The target is a DUF4348 domain-containing protein from Porphyromonas.

Target sequence: MRHFLFFGLFLSILFAACNKNNVEEFDLFMKQFNEDLSFQKSRVIFPLKYEGYDIETDSLMLQEIPEEEWEEVDLSWDPSYKTRETDAYDREIIERKDTTIVHFQGVNNGINLEAVFVCKEGKWFLLHLSDRSM

Starting nanobody sequence: QVQLVESGGGLVQAGGSLRLSCAASGSDFSDAIMGWYRQAPGKQRELVAAINSRGSTIYADSVKGRFTLSRDNAKNTVYLQMNSLKPEDTAVYYCNVEDGTDYWGQGTQVTVSS

Structure prediction before any mutation:
């Protein structure tokens, strides 16, 4: 009985090992993700986990966005976004073994956006969006 | 000051080949993504191909197997070899260099006659 649990865990570890050869490079993936909207939708894990403030409770709420409610996103950024007159923000990309986090942080404003990508079978997918902007 | 110098466009018959070049200067592009977009009259600009500093590439489905993108990091130059050209490949081709900022060439016309 205990040996079957180890088999299940072993399979999970194999799927989590995405930093091997034949992995899509994140920089090229992100370029295509932002430029091709049908590709973008094909690389979202539905239901998409969404975190944002609920208007009625004014508290952070985790929701799930089903595929039929999907609306395209633009996660592109260049240095002009950091210095523009309104809604300026900086971008940080945090690469880990099986995840990559794209974080947008407001410059003198409350913008705080985060996209979490996971690597599955050598491909990147959007798993989670967070909007903690104040 | 960043400059992108494009060359290699022109008129060619269907089935022919062209080789585009784009040389980038004025910054350190060692980590940049380099590539080509194209825009035909009345259409939106589309990504054709991109290559990162490690030599990995992506291609639009419409050009896969016909176009080859390569890069010379020592010269900050990207090359697009276009084979088996079709009339639908007719467009202005724009060099793109992305290093956190998008830089664009002025464009070079490619015309494929039937």
């Amino acid at each position: 009985m205990r040996h079957f649990l180890f088999f299940g865990l072993f399979l999970s570890i194999l799927f989590a090992a995405c930093n091997k050869n034949n992995v899509e490079e994140f920089d090229l993936f992100m370029k295509q993700f932002n430029e091709d909207l049908s590709f973008q939708k094909s690389r979202v894990i539905f239901p998409l986990k969404y975190e944002g403030y609920d208007i009625e409770t004014d508290s952070l709420m985790l929701q799930e966005i089903p595929e039929e409610e999907w609306e395209e996103v633009d996660l592109s950024w260049d240095p002009s976004y950091k210095t523009r007159e309104t809604d300026a923000y900086d971008r940080e990309i945090i690469e880990r073994k099986d995840t990559t986090i794209v974080h947008f942080q407001g410059v003198n404003n409350g913008i705080n956006l985060e996209a979490v990508f996971v690597c599955k079978e050598g491909k990147w997918f959007l798993l989670h969006l967070s909007d903690r902007s104040m | 000051q960043v400059q992108l110098v494009e060359s290699g466009g022109g008129l060619v018959q269907a089935g022919g080949s062209l080789r585009l070049s784009c040389a980038a200067s004025g910054s350190d592009f060692s980590d940049a993504i380099m590539g080509w977009y194209r825009q035909a009259p009345g259409k939106q600009r589309e990504l054709v191909a991109a290559i990162n500093s490690r030599g990995s590439t992506i291609y639009a489905d419409s050009v896969k197997g016909r176009f080859t993108l390569s890069r010379d990091n020592a010269k900050n130059t990207v090359y697009l070899q276009m084979n088996s050209l079709k009339p639908e490949d007719t467009a202005v081709y724009y060099c793109n260099v992305e290093d956190g900022t998008d830089y664009w060439g002025q464009g070079t016309q490619v015309t494929v006659s039937s």

Every structure and outcome here is a computed prediction, and none comes from a binding measurement.

The first variant changes N to D at position 52, in the nanobody's CDR2, and is a far poorer predicted binder. In the parent, N52 hydrogen bonds to target E25 and D27 and rests against D27 and L28. With aspartate, no reliable complex is predicted. The likely cause is that an amide able to donate hydrogen bonds becomes a negative charge facing acidic residues. The starting design remains the parent.

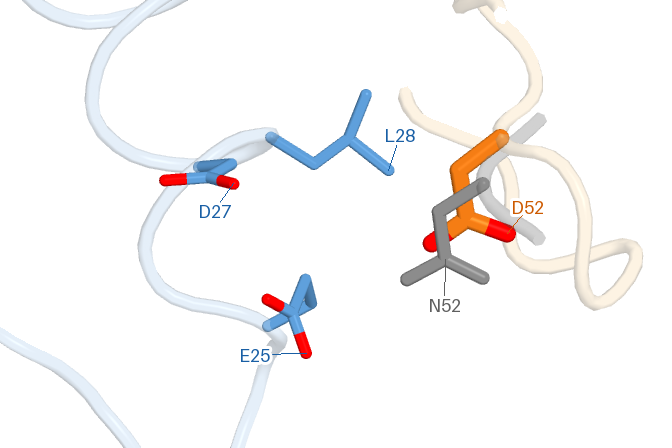
N to D at position 52, with the old side chain in gray, the new one in orange and target E25, D27 and L28 in blue. Each close-up shows one of several predicted models, with close polar atoms joined by dashes; the text counts only contacts that most of the models share.

Changing S to D at position 56, also in CDR2, is expected to reduce affinity sharply. The serine touches target E25 and hydrogen bonds to it, whereas the variant cannot be placed on the target with confidence. Repulsion between neighboring carboxylates is again a reasonable explanation, and S56 stays.

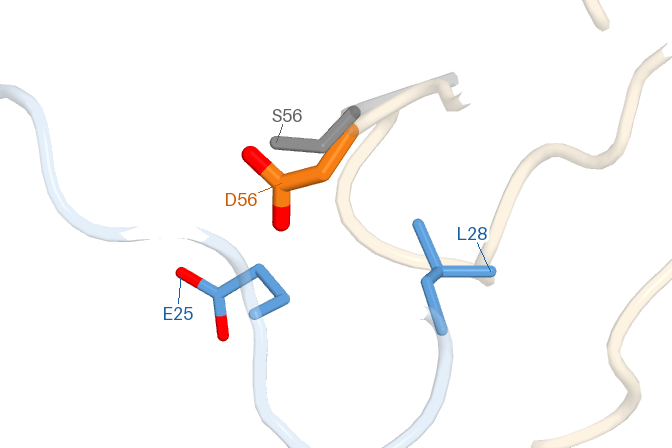
S to D at position 56, shown with target E25 and L28.

R to L at position 54 underperforms badly in silico and is dropped. This CDR2 arginine forms salt bridges with target E25 and D27. Leucine offers those acids neither a positive charge nor a side-chain hydrogen bond, which probably explains why the variant has no convincing binding mode.

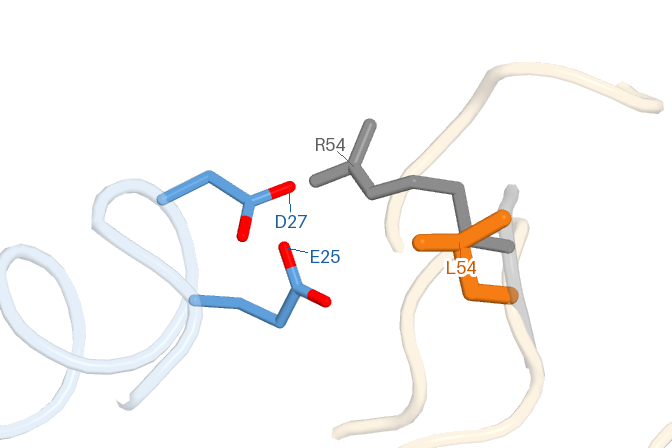
R to L at position 54, beside target E25 and D27.

A to I at position 50, at the start of CDR2, is expected to enhance affinity. Alanine reaches only target K31, while isoleucine lies against both K31 and L28, plausibly filling space along their hydrocarbon portions. Other contacts shift too. Binder D102 gains a salt bridge to target K31 but comes close to target E35, and the hydrogen bonds from binder Y37 to target K31 and from binder S56 to target E25 disappear. This variant becomes the parent.

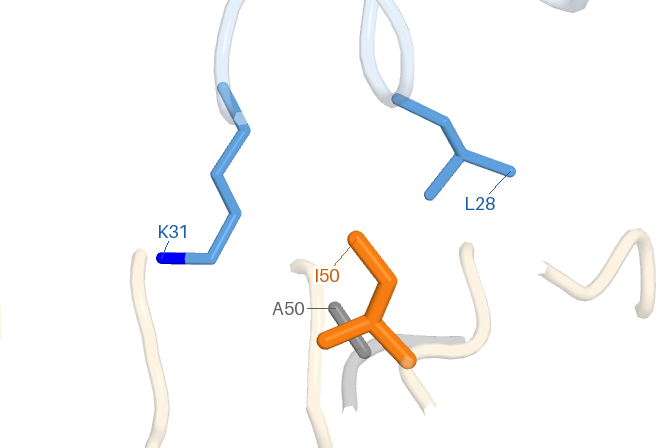
A to I at position 50, with target L28 and K31.

In CDR3, G to E at position 100 gives a poorer predicted binder. The glycine only grazes target W77 and D78. Glutamate instead meets target P79, and binder E98 picks up packing against target K31. The new charge finds no positive partner, which may be a cost, though the contacts do not settle the reason. The parent keeps G100.

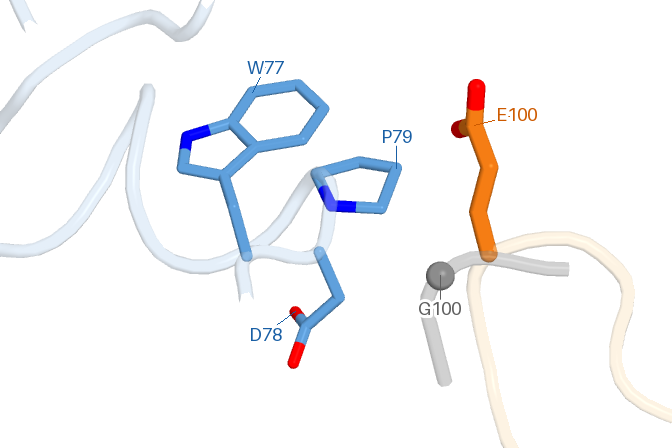
G to E at position 100, near target W77, D78 and P79.

T to Y at position 57, in CDR2, is predicted to be harmless but brings no clear gain. Threonine and tyrosine both make only glancing contact with target L28, so the large ring seems to add little to the interface. The replacement is not carried forward.

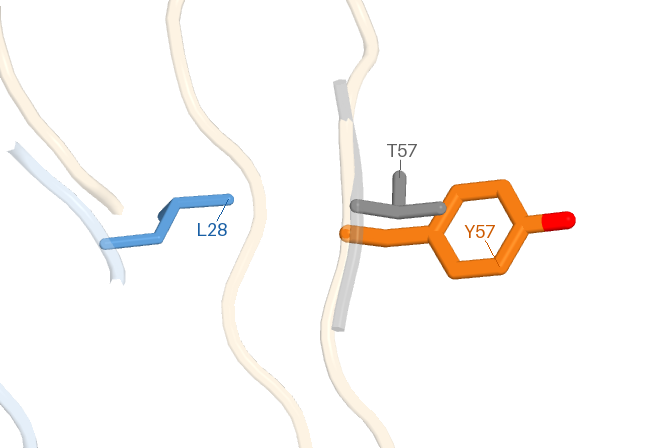
T to Y at position 57, with target L28.

The variant with D to N at position 102, in CDR3, outperforms the parent in silico. Aspartate forms a salt bridge with target K31 but also sits near the negative charge of target E35. Asparagine holds K31 through a hydrogen bond and removes that like-charge pairing. Relief from repulsion appears to be worth more than the salt bridge, a reason to check the neighbors of any charge pair. N102 joins I50 in the parent.

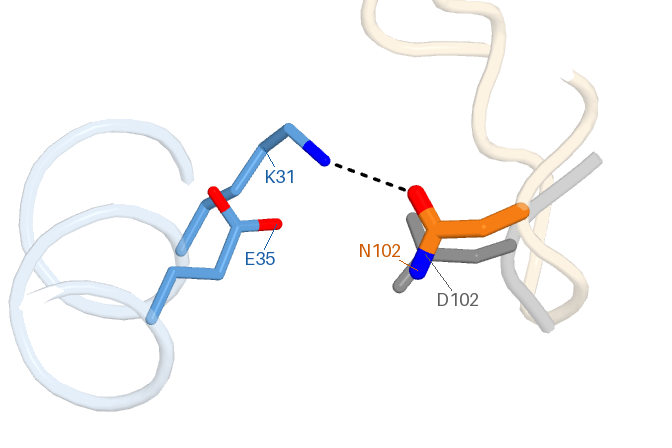
D to N at position 102, alongside target K31 and E35.

I to Q at position 33, in CDR1, is predicted to be very harmful. Isoleucine sits against D27, L28 and K31 on a target helix, and with glutamine the complex becomes uncertain. A flexible, polar side chain is probably a poor substitute for that branched hydrophobic surface, so I33 is retained.

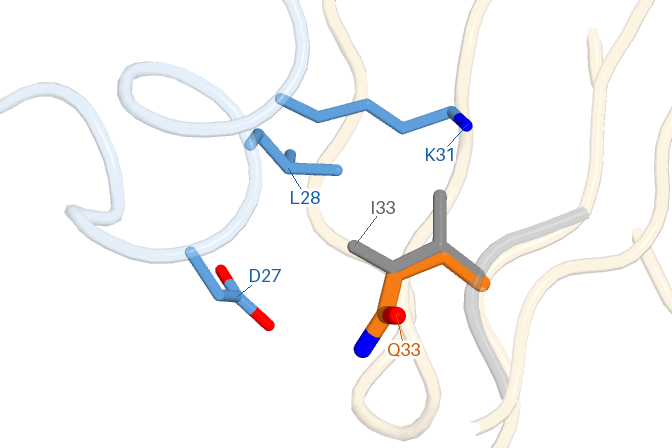
I to Q at position 33, overlaid on the parent's pose with target D27, L28 and K31.

A much poorer predicted binder results from N to W at position 96, in CDR3. The parent's asparagine hydrogen bonds to target K31, while the variant has no dependable placement. Tryptophan lacks the side-chain oxygen that accepts this bond and may also be too large for the space. N96 stays.

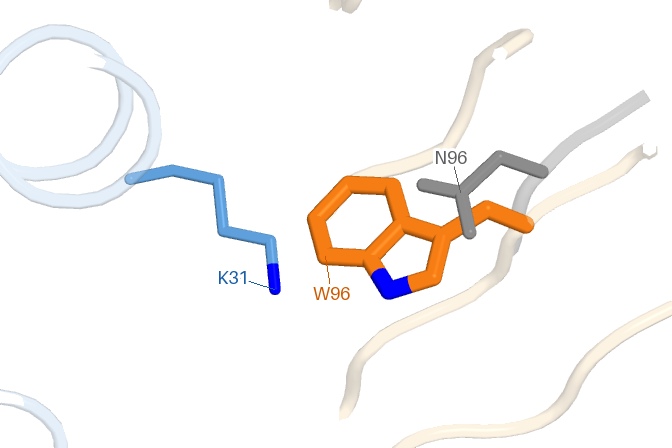
N to W at position 96, next to target K31.

N to W at position 102 is expected to reduce affinity greatly. N102 also accepts a hydrogen bond from target K31, and tryptophan again leaves the binding mode unresolved. Since both aspartate and asparagine support a modelled complex, this position seems to suit a short side chain that presents an oxygen to the lysine. The parent is unchanged.

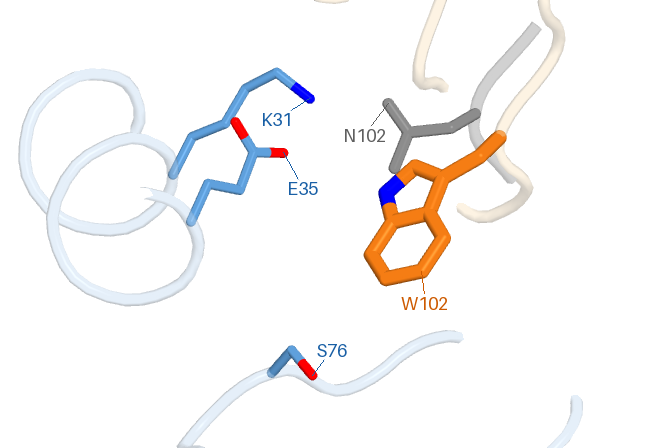
N to W at position 102, with target K31, E35 and S76.

Back in CDR2, N to L at position 52 underperforms by a wide margin in silico and is set aside. Leucine is close to asparagine in size but cannot make its hydrogen bonds to target E25 and D27, and no trustworthy complex emerges. Together with the aspartate result, this suggests that the position needs a hydrogen bond donor and that similar shape is not enough.

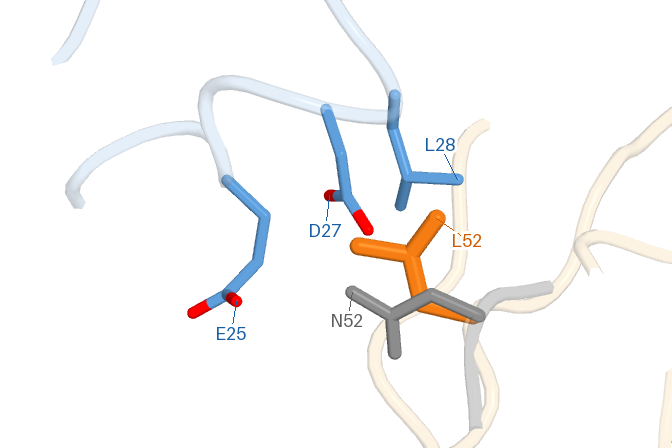
N to L at position 52, placed on the parent's pose beside target E25, D27 and L28.

E to D at position 98, in CDR3, is predicted to be helpful. Both acids form a salt bridge with target K31, and both lie near target E35, so that unfavorable pairing persists. The difference is that aspartate also nestles against K31. Being shorter by a methylene may let it fit the lysine more snugly, with less flexibility to lose on binding. D98 passes into the parent.

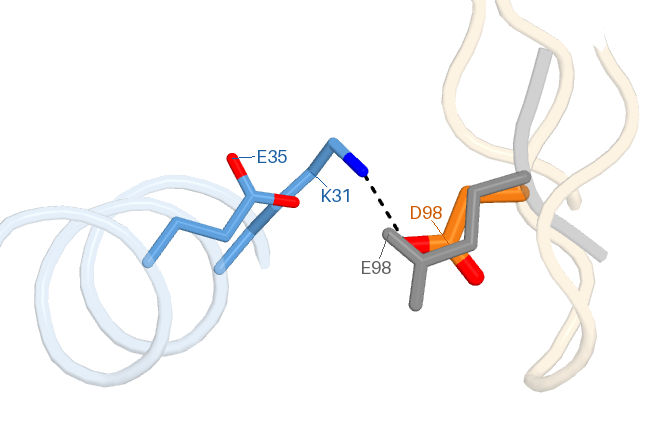
E to D at position 98, shown with target K31 and E35.

G to K at position 100 leaves predicted affinity about where it was. Lysine lies against target W77 and D78, which glycine only brushes, but it forms no salt bridge. The added contact may be offset by the cost of ordering a long side chain. Glycine remains in the parent.

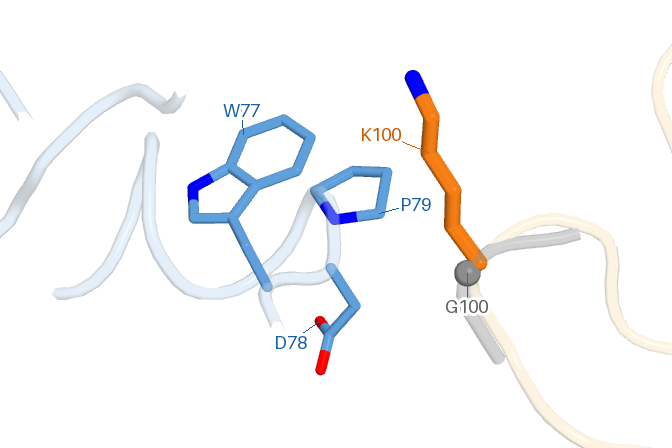
G to K at position 100, beside target W77, D78 and P79.

With I to R at position 33, the nanobody is a far poorer predicted binder. The isoleucine's packing against target D27, L28 and K31 gives way to an unreliable complex. Arginine could in principle pair with D27, but it would also bring bulk and positive charge next to K31, at a spot that seems to favor nonpolar contact. It is discarded.

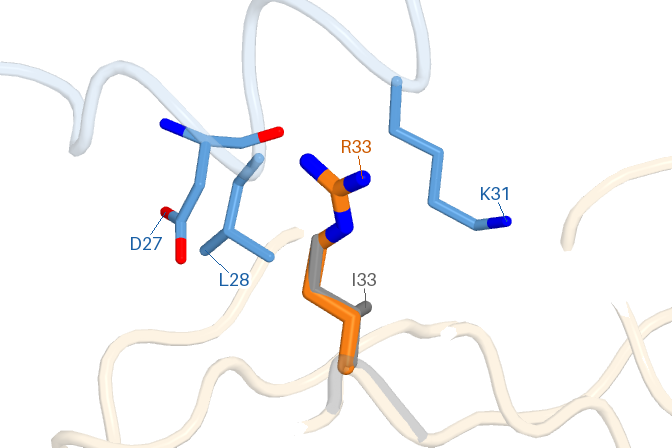
I to R at position 33, superimposed on the parent's pose with target D27, L28 and K31.

The next variant combines I to K at position 33, I to M at position 51 and S to Y at position 56, and it underperforms severely in silico. In the parent, I33 contacts target D27, L28 and K31, I51 in CDR2 skims target L28, and S56 touches target E25. The variant yields no credible arrangement to compare with these. The earlier results at position 33 make the lysine a suspect, but the effects cannot be separated, and none of the replacements is kept.

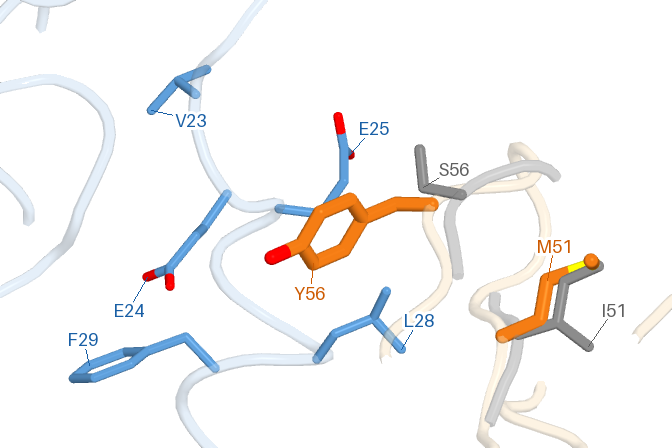
S to Y at position 56 and I to M at position 51, laid onto the parent's pose with target V23, E24, E25, L28 and F29.

I to E at position 33 is expected to reduce affinity steeply, and the parent keeps its isoleucine. Glutamate would put a negative charge beside target D27 and give up hydrophobic surface facing L28 and K31. The predicted complex is again doubtful, suggesting that any attraction to the target lysine cannot make up for this.

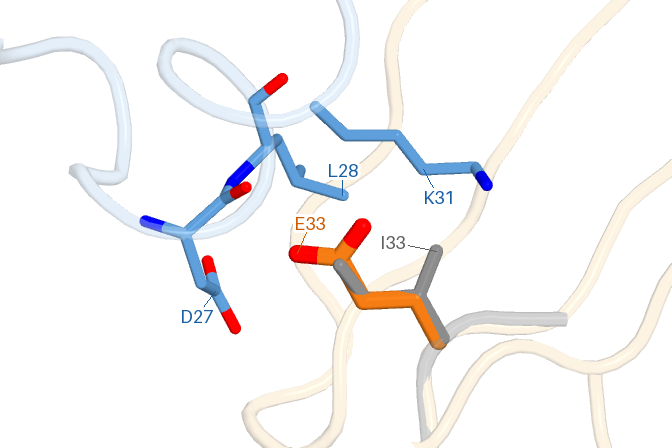
I to E at position 33, set on the parent's pose near target D27, L28 and K31.

Another variant combines T to M at position 57, I to V at position 58 and G to E at position 100, and it is a better predicted binder. In CDR2, M57 remains at the fringe of target L28, while V58 keeps the isoleucine's contact with L28 and adds target Q32. Binder L47, in the framework, also comes against Q32. In CDR3, E100 trades the glycine's faint contact with target W77 and D78 for a salt bridge to R91, on a target strand.

No single replacement can take the credit. Glutamate at position 100 underperforms on its own in an earlier parent, where it meets target P79 instead of R91. Its value may therefore depend on the surroundings, including the intervening changes at binder positions 98 and 102, or the gain may come from CDR2. All three replacements enter the parent.

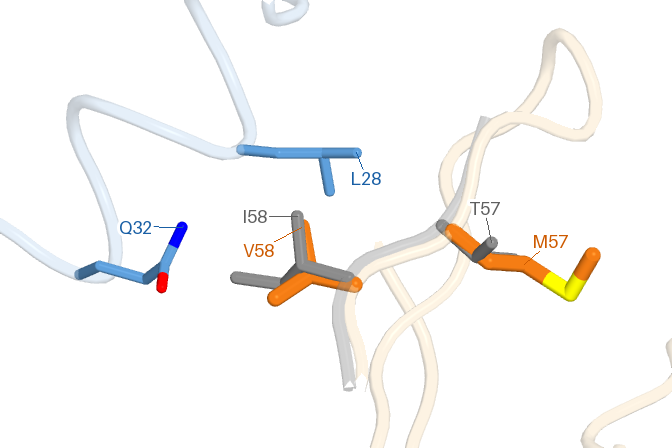
I to V at position 58 and T to M at position 57, with target L28 and Q32.

I to H at position 33 is predicted to be strongly harmful and is not adopted. Where isoleucine fits against target D27, L28 and K31, histidine gives no well-defined complex. Its flat, polar ring presumably shares the weakness of the other residues tried here, all of which are less hydrophobic than isoleucine and differently shaped.

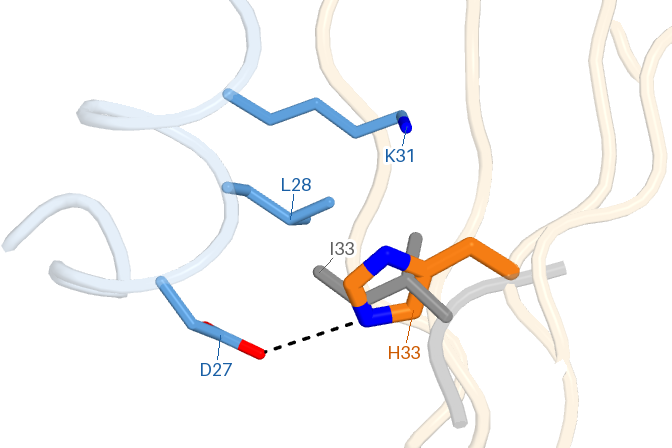
I to H at position 33, alongside target D27, L28 and K31.

The best design overall carries I50, M57, V58, D98, E100 and N102. It far outperforms the starting nanobody in silico, and its interface is predicted with confidence.

Final nanobody sequence: QVQLVESGGGLVQAGGSLRLSCAASGSDFSDAIMGWYRQAPGKQRELVAIINSRGSMVYADSVKGRFTLSRDNAKNTVYLQMNSLKPEDTAVYYCNVDDETNYWGQGTQVTVSS

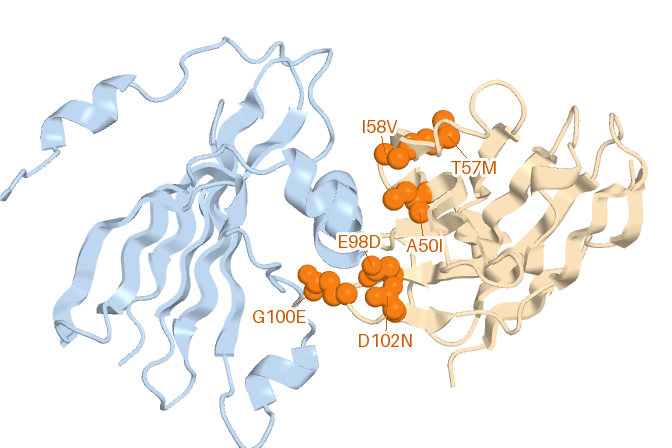
The whole final complex, with the target in pale blue, the nanobody in pale orange and the side chains that differ from the start as orange spheres.

The predictions favor a binder that surrounds target K31 with both nonpolar packing and compact, oxygen-bearing side chains. Binder I33 and I50 cover target K31 and L28, while binder N96, D98 and N102 engage the lysine's charged tip. Binder Y37 lies against the same lysine and hydrogen bonds to target E35, and binder V58 and L47 extend the packing to target Q32.

At the acidic patch formed by target E25 and D27, the predictions favor a hydrogen bond donor at binder position 52, a positive arginine at 54 and a small, neutral serine at 56. Position 57 appears tolerant. Glutamate at 100 can reach target R91, but it is favored only as part of a combination.

The replacements to avoid, by these predictions, are acids at binder positions 52 and 56, leucine in place of the polar residues at 52 and 54, tryptophan at 96 and 102, and polar or charged residues at 33, where other hydrophobic residues remain untested. At position 102, close to target E35, a neutral amide is preferred to an acid even at the price of a salt bridge.